# A nanobody against a Kribbella peptidase C39-like protein

The nanobody covered a largely helical surface of a peptidase C39-like domain-containing protein from Kribbella, edged by loops and short stretches of strand. All structures and binding outcomes described here came from computation, and none was measured.

Target sequence: MSAVMFPVGHYNGVLPSAIGAPNHVVRVGMAHHRLTAAEFTAWMLAHGLGDAAGEPWTSRQIVRQGNELGLDDIAEDLTELAGRGLVVPIDAADPDIADLAGSYQLHGLMIGLGDTAERPGHHRIGLPETGTVAVLDPDSYELWRWARTTPSLWASCTLRAALTSTTDRVDDPITAVGGVLRDVRNLVAQGCGYLDVVR

Starting nanobody: QVQLVESGGGLVQAGGSLRLSCAASGSTFSIYAMGWYRQAPGKQREVVATSILGDLIKYADSVKGRFTISRDNDKNTVDLQMNNLKPEDTADYYCRAGVYMTVFINRSYWGQGTQVTVSS

Here is the predicted structure of the unmutated complex.
């Protein structure tokens, strides 16, 4: 089973430096991480391709994308970033998946711009000044919409399991893990959200 | 949408020099990377040189010391100075831009290409 890579943190832009090249800053929880251009590029590539066909985004795929840019050290950069908590490999089949999903929260970005007539049940996300950035399917939209009130990805799984139950039996949140992780993967790749550590 | 326009290609004798230029135009996207790629007939497209975030520069081994990439972020242009050209450098040369829209949307755009022919 291959783990899917997720970037962690919110990009806070470039910090000016009195000496040398400015650093890119990513905030994880209360910590601010300064990244070199190479490290930041690896972190950016961990977000995925915005129009990816739902393929898993593993370290191997990230390395391949870095090689297209002429970068030889992406695997080492990913290992360093993981050690700093800036990327996390998550396998839905991990026996500790409830703890892993409980350690991270989805934070929504952008705003809702309304339904699209061409794909019923789908919702446009973006900004008024830039327009639509993504069109989310119903499941991704609900995940994005409720991100603020679900304090962890495990809580997101619990909510999805509760909302999609069609019988009188109670669905275990574990049944929603694969779908939630896939949808988070896609939200991150489209710029509609980011993961942060749970406080 | 980003449009890329290459210029500067042509015919040159071995040992000569050419300077390729690429200008990006379009909406208000942030360009984080620009680079040059080439494709000889019957070959796969390969990376020649890239400039990432303005200060991370990479070259293919076959062009190190002969080619220099330079980038002007204010004008969204990237140039490739090609010196000591060899017949093996004959190819179509393509500009590529890596672009962020708002918030981490990573898109790539390609130019139409400019041909470089190096005669012996």
């Amino acid at each position: 089973m291959s783990a899917v890579m997720f970037p962690v943190g919110h990009y806070n832009g470039v910090l000016p430096s009195a000496i040398g090249a400015p650093n890119h800053v990513v905030r994880v929880g209360m910590a601010h991480h300064r990244l070199t251009a190479a490290e930041f590029t690896a972190w950016m590539l961990a977000h995925g391709l915005g129009d990816a066909a739902g393929e898993p985004w593993t370290s191997r795929q990230i390395v391949r994308q870095g090689n297209e840019l002429g970068l030889d050290d992406i695997a080492e950069d990913l290992t360093e970033l993981a050690g700093r908590g800036l990327v996390v490999p998550i396998d839905a089949a991990d026996p500790d998946i409830a703890d892993l999903a409980g350690s991270y929260q989805l934070h929504g970005l952008m705003i809702g711009l309304g339904d699209t007539a061409e794909r019923p049940g789908h919702h446009r996300i973006g900004l008024p000044e830039t327009g639509t950035v993504a069109v989310l399917d119903p499941d991704s939209y609900e995940l994005w919409r409720w991100a603020r009130t679900t304090p962890s990805l495990w809580a997101s799984c619990t909510l999805r399991a509760a909302l999609t139950s069609t019988t009188d039996r109670v669905d275990d949140p574990i049944t929603a893990v694969g779908g939630v992780l896939r949808d988070v993967r896609n939200l991150v790749a489209q710029g509609c959200g980011y993961l942060d550590v749970v406080r | 949408q980003v449009q890329l326009v290459e210029s500067g290609g042509g015919l040159v004798q071995a040992g000569g020099s050419l300077r390729l230029s690429c200008a990006a135009s379009g909406s208000t996207f942030s360009i984080y990377a620009m680079g040059w790629y080439r494709q000889a007939p019957g070959k796969q497209r390969e990376v020649v040189a890239t400039s990432i975030l303005g200060d991370l520069i990479k070259y293919a081994d076959s062009v190190k010391g002969r080619f220099t990439i330079s980038r002007d972020n204010d004008k969204n242009t990237v140039d490739l100075q090609m010196n000591n050209l060899k017949p093996e450098d004959t190819a179509d040369y393509y500009c590529r831009a890596g672009v962020y829209m708002t918030v981490f949307i990573n898109r790539s755009y390609w130019g139409q290409g400019t041909q470089v022919t190096v005669s012996s």

Residues are numbered sequentially along each chain, not by an antibody scheme. At the start, the binder's CDR2 lay against target Ala37, Ala38 and Leu71, its framework met target Glu68, and CDR3 reached toward target Tyr11, Trp43 and His47. Each design was built from the current lead and compared with it.

## The far end of CDR3

R107Y made no appreciable difference in silico and was not kept. Binder Arg107 had no stable partner, whereas tyrosine rested on target Gly50 and Asp51. Two CDR2 residues, Leu53 and Lys58, lost contact with target His24 and Gly70 respectively, which may have offset any gain.

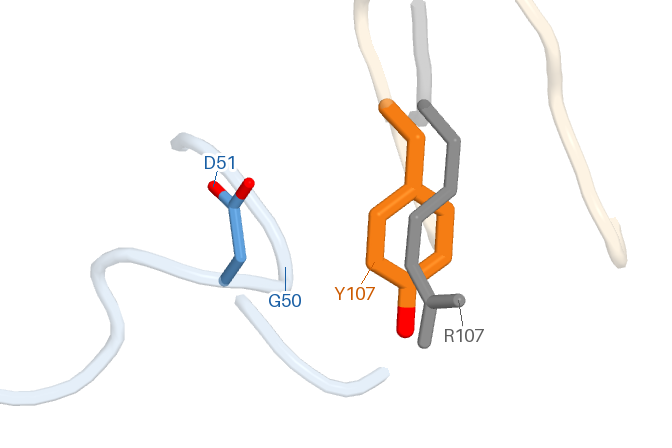
R107Y beside target Gly50 and Asp51, with the old side chain gray, the new one orange and target residues blue. These views use one predicted model apiece and draw its polar contacts as dashes; the text follows the consensus of the predictions, so the two can differ.

N106M also came out level with the starting design, which remained the lead. Binder Asn106 had only grazed the target. Methionine lay against target Met44 and Leu45 and formed a backbone hydrogen bond with target Gly50, yet these additions brought no predicted benefit.

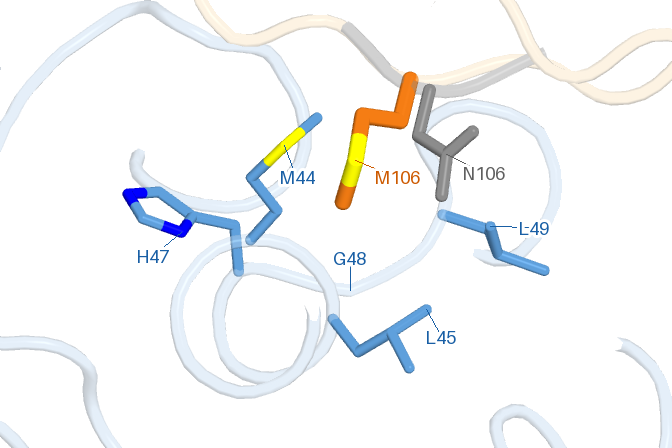
N106M with target Met44, Leu45, His47, Gly48 and Leu49.

I105N outperformed the start in silico and became the current lead. Like isoleucine, binder Asn105 sat against target Val133 and Gln190, but it also hydrogen-bonded to their backbones. An amide can satisfy exposed backbone groups as a hydrocarbon cannot, a plausible source of the gain. Next door, binder Phe104 picked up target Phe40 and Met44.

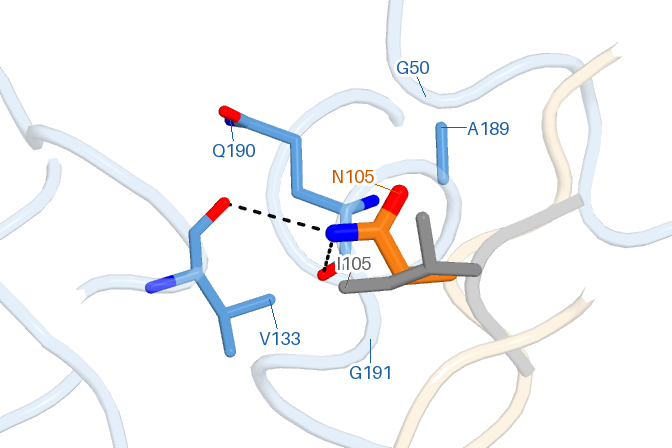
I105N with target Gly50, Val133, Ala189, Gln190 and Gly191.

## CDR2 and the middle of CDR3

L56F was expected to hurt badly and was dropped. Binder Leu56 had rested on target Ala37 and Ala38, and with phenylalanine the complex could not be placed reliably. The rigid ring may have been too bulky against that helix.

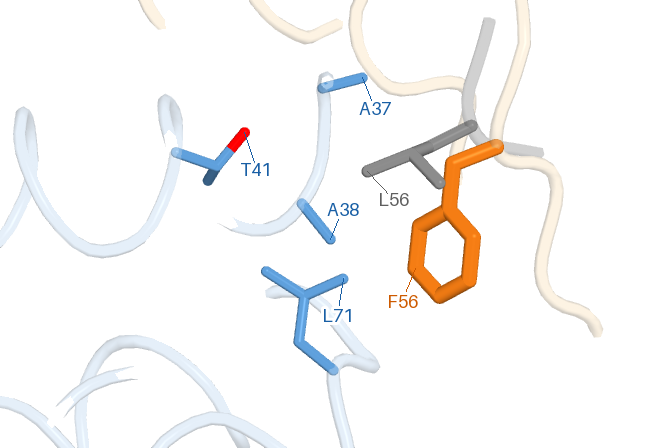
L56F with target Ala37, Ala38, Thr41 and Leu71.

Together, F104I and R107I underperformed by a wide margin in silico. Binder Phe104 had nestled among target Tyr11, Phe40, Trp43, Met44 and His47, an aromatic-rich pocket well suited to a flat ring. Isoleucine gained a backbone hydrogen bond with target Gly191 but lost Tyr11 and Phe40. Binder Ile107 found no lasting partner where arginine had brushed the surface, and binder Asn105 stopped leaning on target Val133. Poorer pocket filling was a likely cause, though the swaps were not separated.

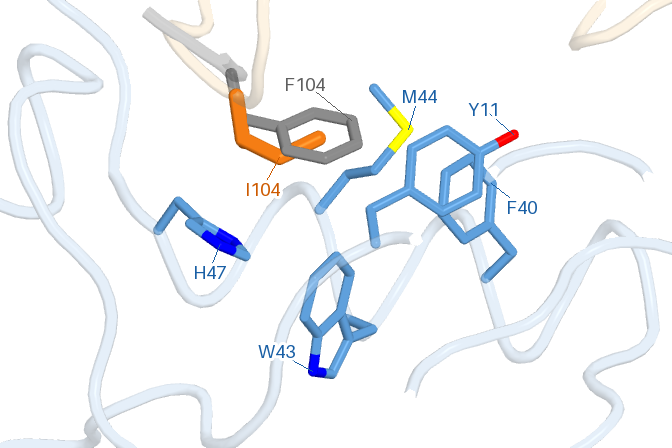
F104I with target Tyr11, Phe40, Trp43, Met44 and His47.

The pair N105V and N106D was also expected to hurt, though less severely. Binder Val105 gave up the hydrogen bonds to target Val133 and Gln190, and binder Asp106 lost the backbone bond that Asn106 made to target Gly50 in the current lead. Both only skimmed the target, while binder Phe104 slipped from target Phe40 and Met44. This stretch appeared to have lost its polar anchoring.

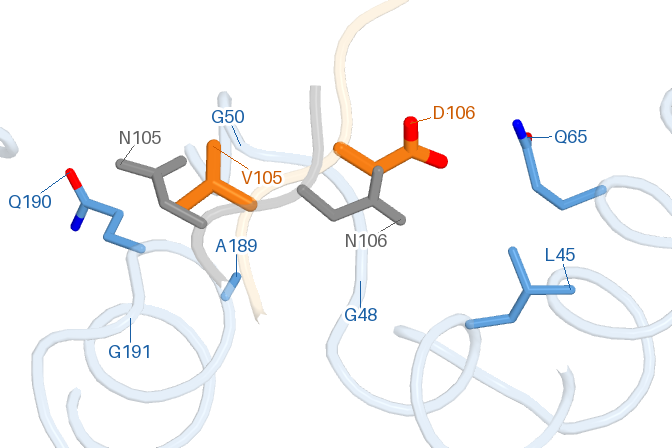
N105V and N106D with target Leu45, Gly48, Gly50, Gln65, Ala189, Gln190 and Gly191.

V103R with F104G heavily underperformed the current lead in silico, yielding no dependable pose. Binder Val103 had touched target Met110 and Gly191, and binder Phe104 had filled the aromatic pocket. Glycine offers no side chain to fill it, and arginine brought a charge to largely nonpolar surroundings, so either could have been responsible.

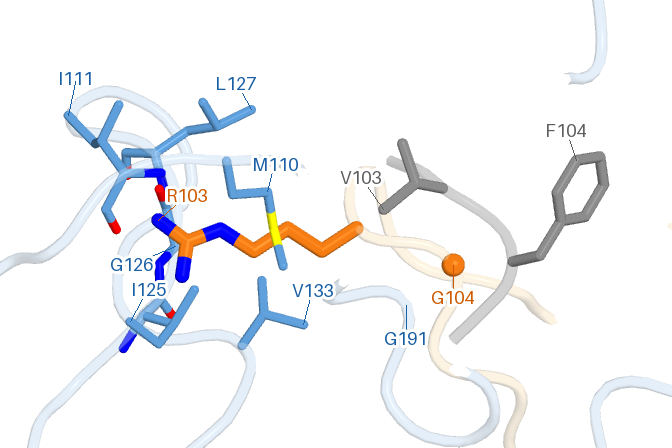
V103R and F104G laid onto the earlier design's pose, with target Met110, Ile111, Ile125, Gly126, Leu127, Val133 and Gly191.

Combining T102V with N106M was expected to help greatly, and this design took the lead. Binder Thr102 had touched target Leu127, while valine, similar in shape but lacking the hydroxyl, settled against hydrophobic target Met110 and Val133. Binder Met106 kept the backbone bond to target Gly50 and added Met44 and Leu45, and binder Arg107 reached target Asp51. N106M alone had been neutral, which pointed toward valine, but that test preceded I105N, so the credit could not be assigned to one swap.

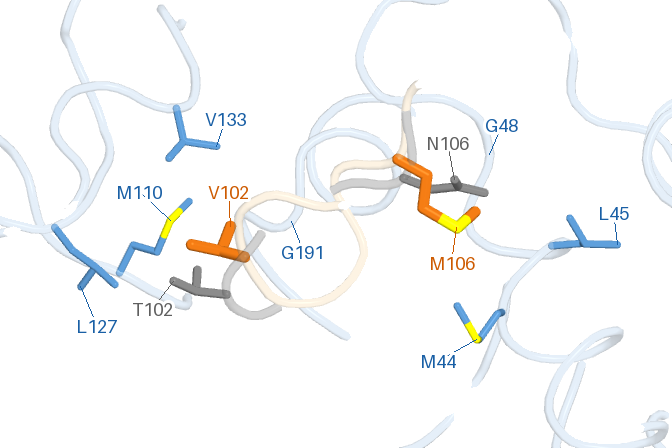
T102V and N106M with target Met44, Leu45, Gly48, Met110, Leu127, Val133 and Gly191.

F104Y underperformed this new lead in silico. Binder Tyr104 stayed against target Tyr11, Trp43 and His47, hydrogen-bonded to the Tyr11 backbone and reached Leu109 and Gly191, but it left Phe40 and Met44. Accommodating the hydroxyl may have shifted the ring from its preferred seat, at a cost the new bond did not repay.

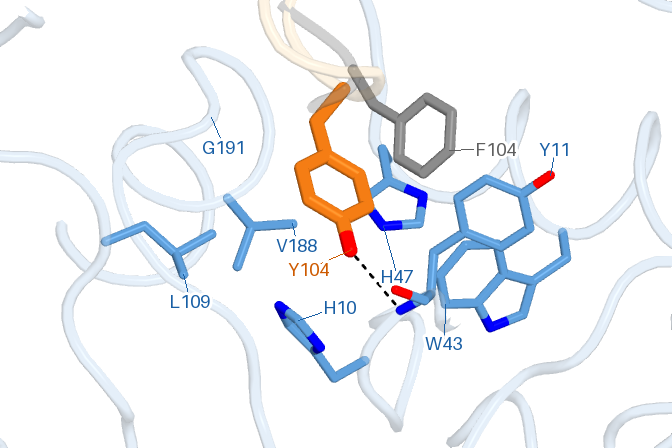
F104Y with target His10, Tyr11, Trp43, His47, Leu109, Val188 and Gly191.

## Around target Leu69 and the neighboring helix

A design carrying T50V and F104T was expected to hurt substantially. In CDR2, binder Thr50 had touched target Leu69 and hydrogen-bonded to its backbone, whereas valine, with no hydroxyl, hardly reached it. In the pocket, the small binder Thr104 retained only target Trp43 and His47. Binder Asp55 and Leu56 also came away from target Ala37. Both swaps removed interactions, and their shares of the damage were unknown.

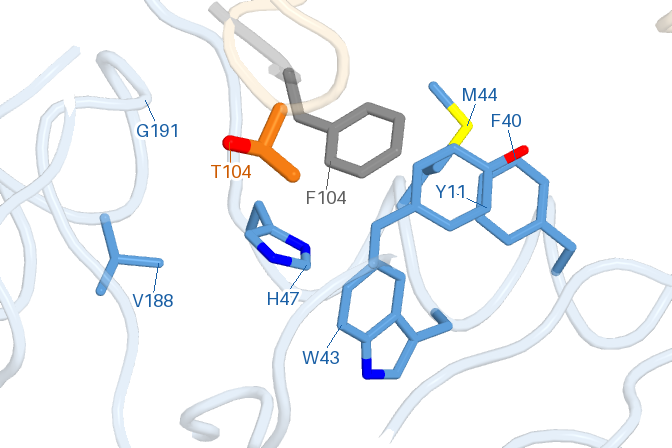
F104T with target Tyr11, Phe40, Trp43, Met44, His47, Val188 and Gly191.

I52L, though chemically conservative, underperformed sharply in silico. Binder Ile52 had lain against target Leu71, and leucine touched both Leu69 and Leu71, while binder Asp55 lost target Ala37. These contacts did not explain so large a drop. Isoleucine's branching near the backbone may have helped hold CDR2 in shape.

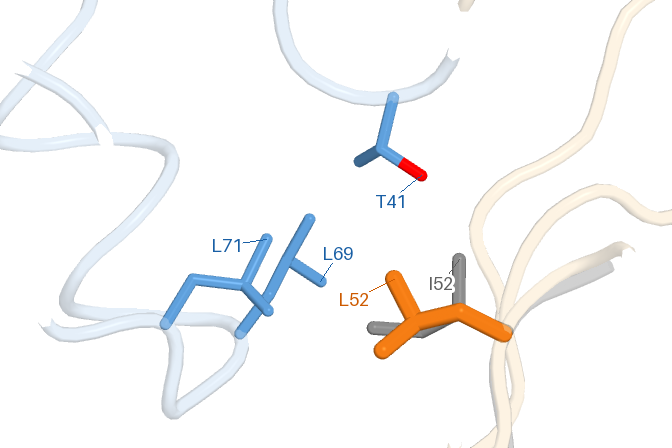
I52L with target Thr41, Leu69 and Leu71.

In CDR1, A33L was expected to hurt and was set aside. Leucine pressed on target Leu69, which binder Ala33 had only grazed. However, binder Arg96 lost its salt bridge to target Glu68, and binder Val102 left target Met110. The extra bulk seemed to disturb other parts of the interface.

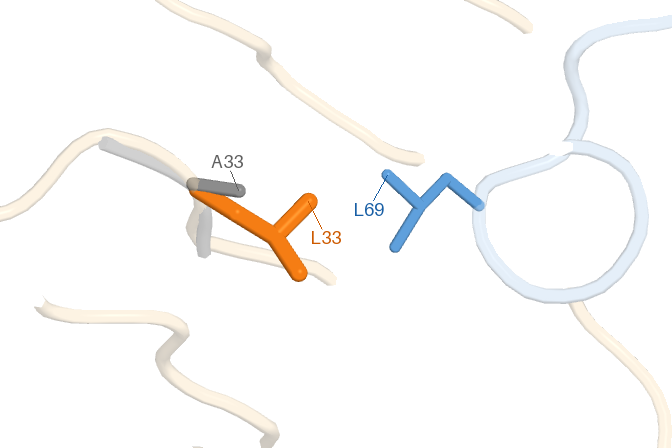
A33L beside target Leu69.

L53F plus L56D underperformed severely in silico, and no trustworthy pose emerged. Binder Leu53 had contacted target Phe40, and binder Leu56 had covered target Ala37 and Ala38. Aspartate would put a charge against those methyl groups, and phenylalanine might have crowded the helix, but neither effect was isolated.

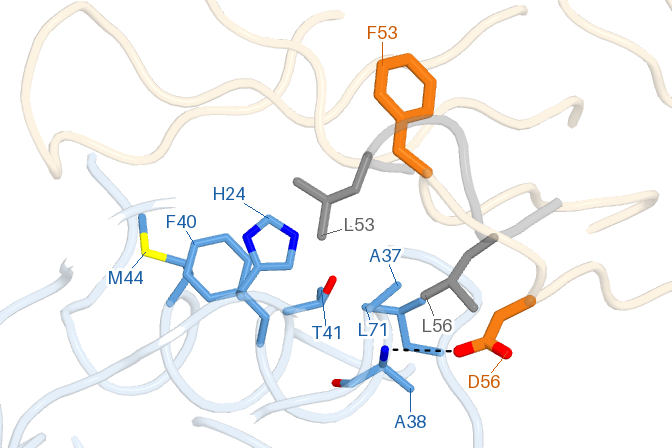
L53F and L56D with target His24, Ala37, Ala38, Phe40, Thr41, Met44 and Leu71.

## CDR3 and the edge of CDR2

G98Y with V103L outperformed the current lead in silico and replaced it. Binder Gly98 had made no lasting contact. Tyrosine lay on target Leu49 and Leu69 and hydrogen-bonded to target Gln65, a site suited to a ring with a polar tip. Binder Leu103 reached target Tyr11 and Met44, where valine had merely brushed Gly191. Binder Tyr32 also gained target Phe40 and a hydrogen bond to Thr41, although binder Tyr100 left target Met44. Either swap, or both, could have supplied the improvement.

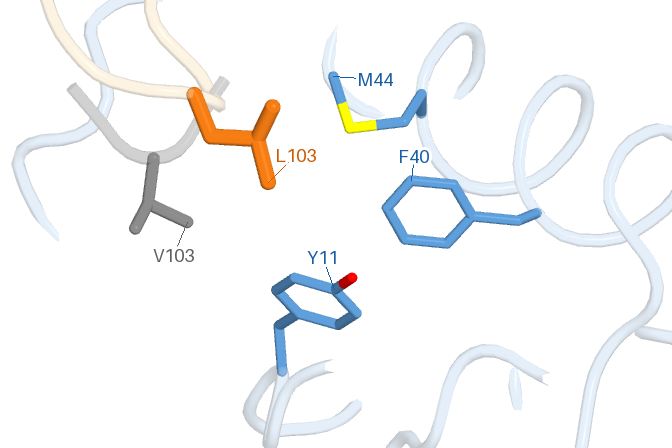
V103L with target Tyr11, Phe40 and Met44.

D55T was expected neither to help nor to hurt, and the lead stood. Binder Asp55 had skimmed target Ala21 and Ala37, while threonine sat more firmly on Ala21. Neither that contact nor the loss of charge seemed to matter much at this edge.

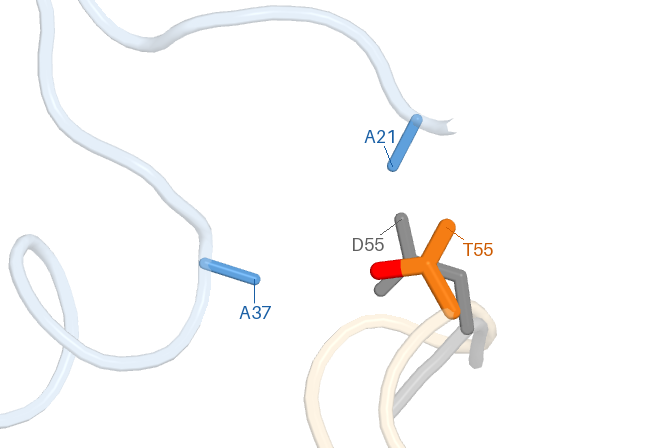
D55T with target Ala21 and Ala37.

L56I matched the current lead in silico and was not carried forward. Isoleucine covered target Ala37 and Ala38 just as binder Leu56 had. Given the earlier phenylalanine and aspartate designs, the site appeared to suit a medium-sized aliphatic side chain.

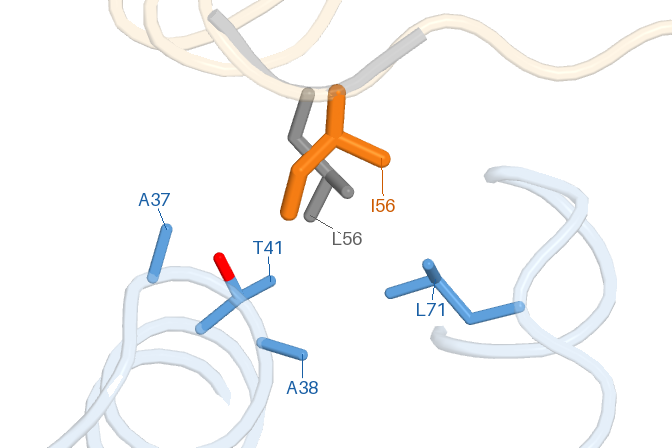
L56I with target Ala37, Ala38, Thr41 and Leu71.

## The whole interface

The best design carried G98Y, T102V, V103L, I105N and N106M, all in CDR3. It far outperformed the start in silico, and its interface was predicted with confidence.

Final nanobody: QVQLVESGGGLVQAGGSLRLSCAASGSTFSIYAMGWYRQAPGKQREVVATSILGDLIKYADSVKGRFTISRDNDKNTVDLQMNNLKPEDTADYYCRAYVYMVLFNMRSYWGQGTQVTVSS

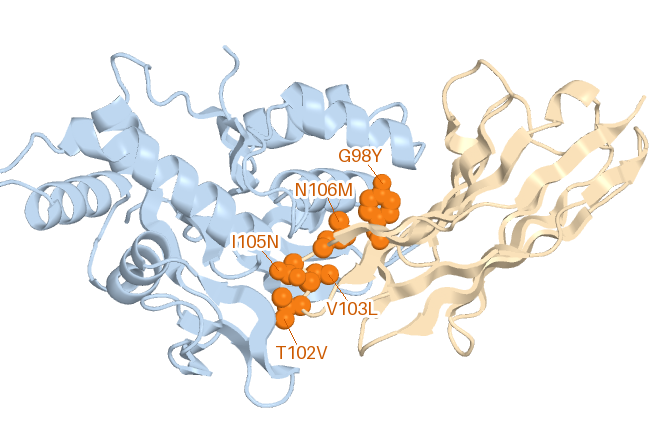
The final complex, with the target pale blue, the binder pale orange and the side chains that differ from the start as orange spheres.

The predictions favored a binder with phenylalanine at 104, seated among target Tyr11, Trp43, Met44 and His47. Around it they favored hydrophobic side chains, each introduced as part of a pair: Val102 on target Met110 and Val133, Leu103 on target Tyr11 and Met44, and Met106 on target Met44 and Leu49. Binder Asn105 supplied an amide for the backbone of target Gln190.

Near target Gln65, Glu68 and Leu69, the preferred design used the ring and hydroxyl of binder Tyr98, the charge of Arg96 and the hydroxyl of Thr50. In CDR2, the predictions favored isoleucine at 52 and leucine or isoleucine at 56, while the swaps at binder 55 and 107 showed no benefit. They argued against shrinking binder Phe104 or adding a hydroxyl to it, adding bulk at 33, replacing Ile52 with leucine, and putting a ring, or probably a charge, at 56.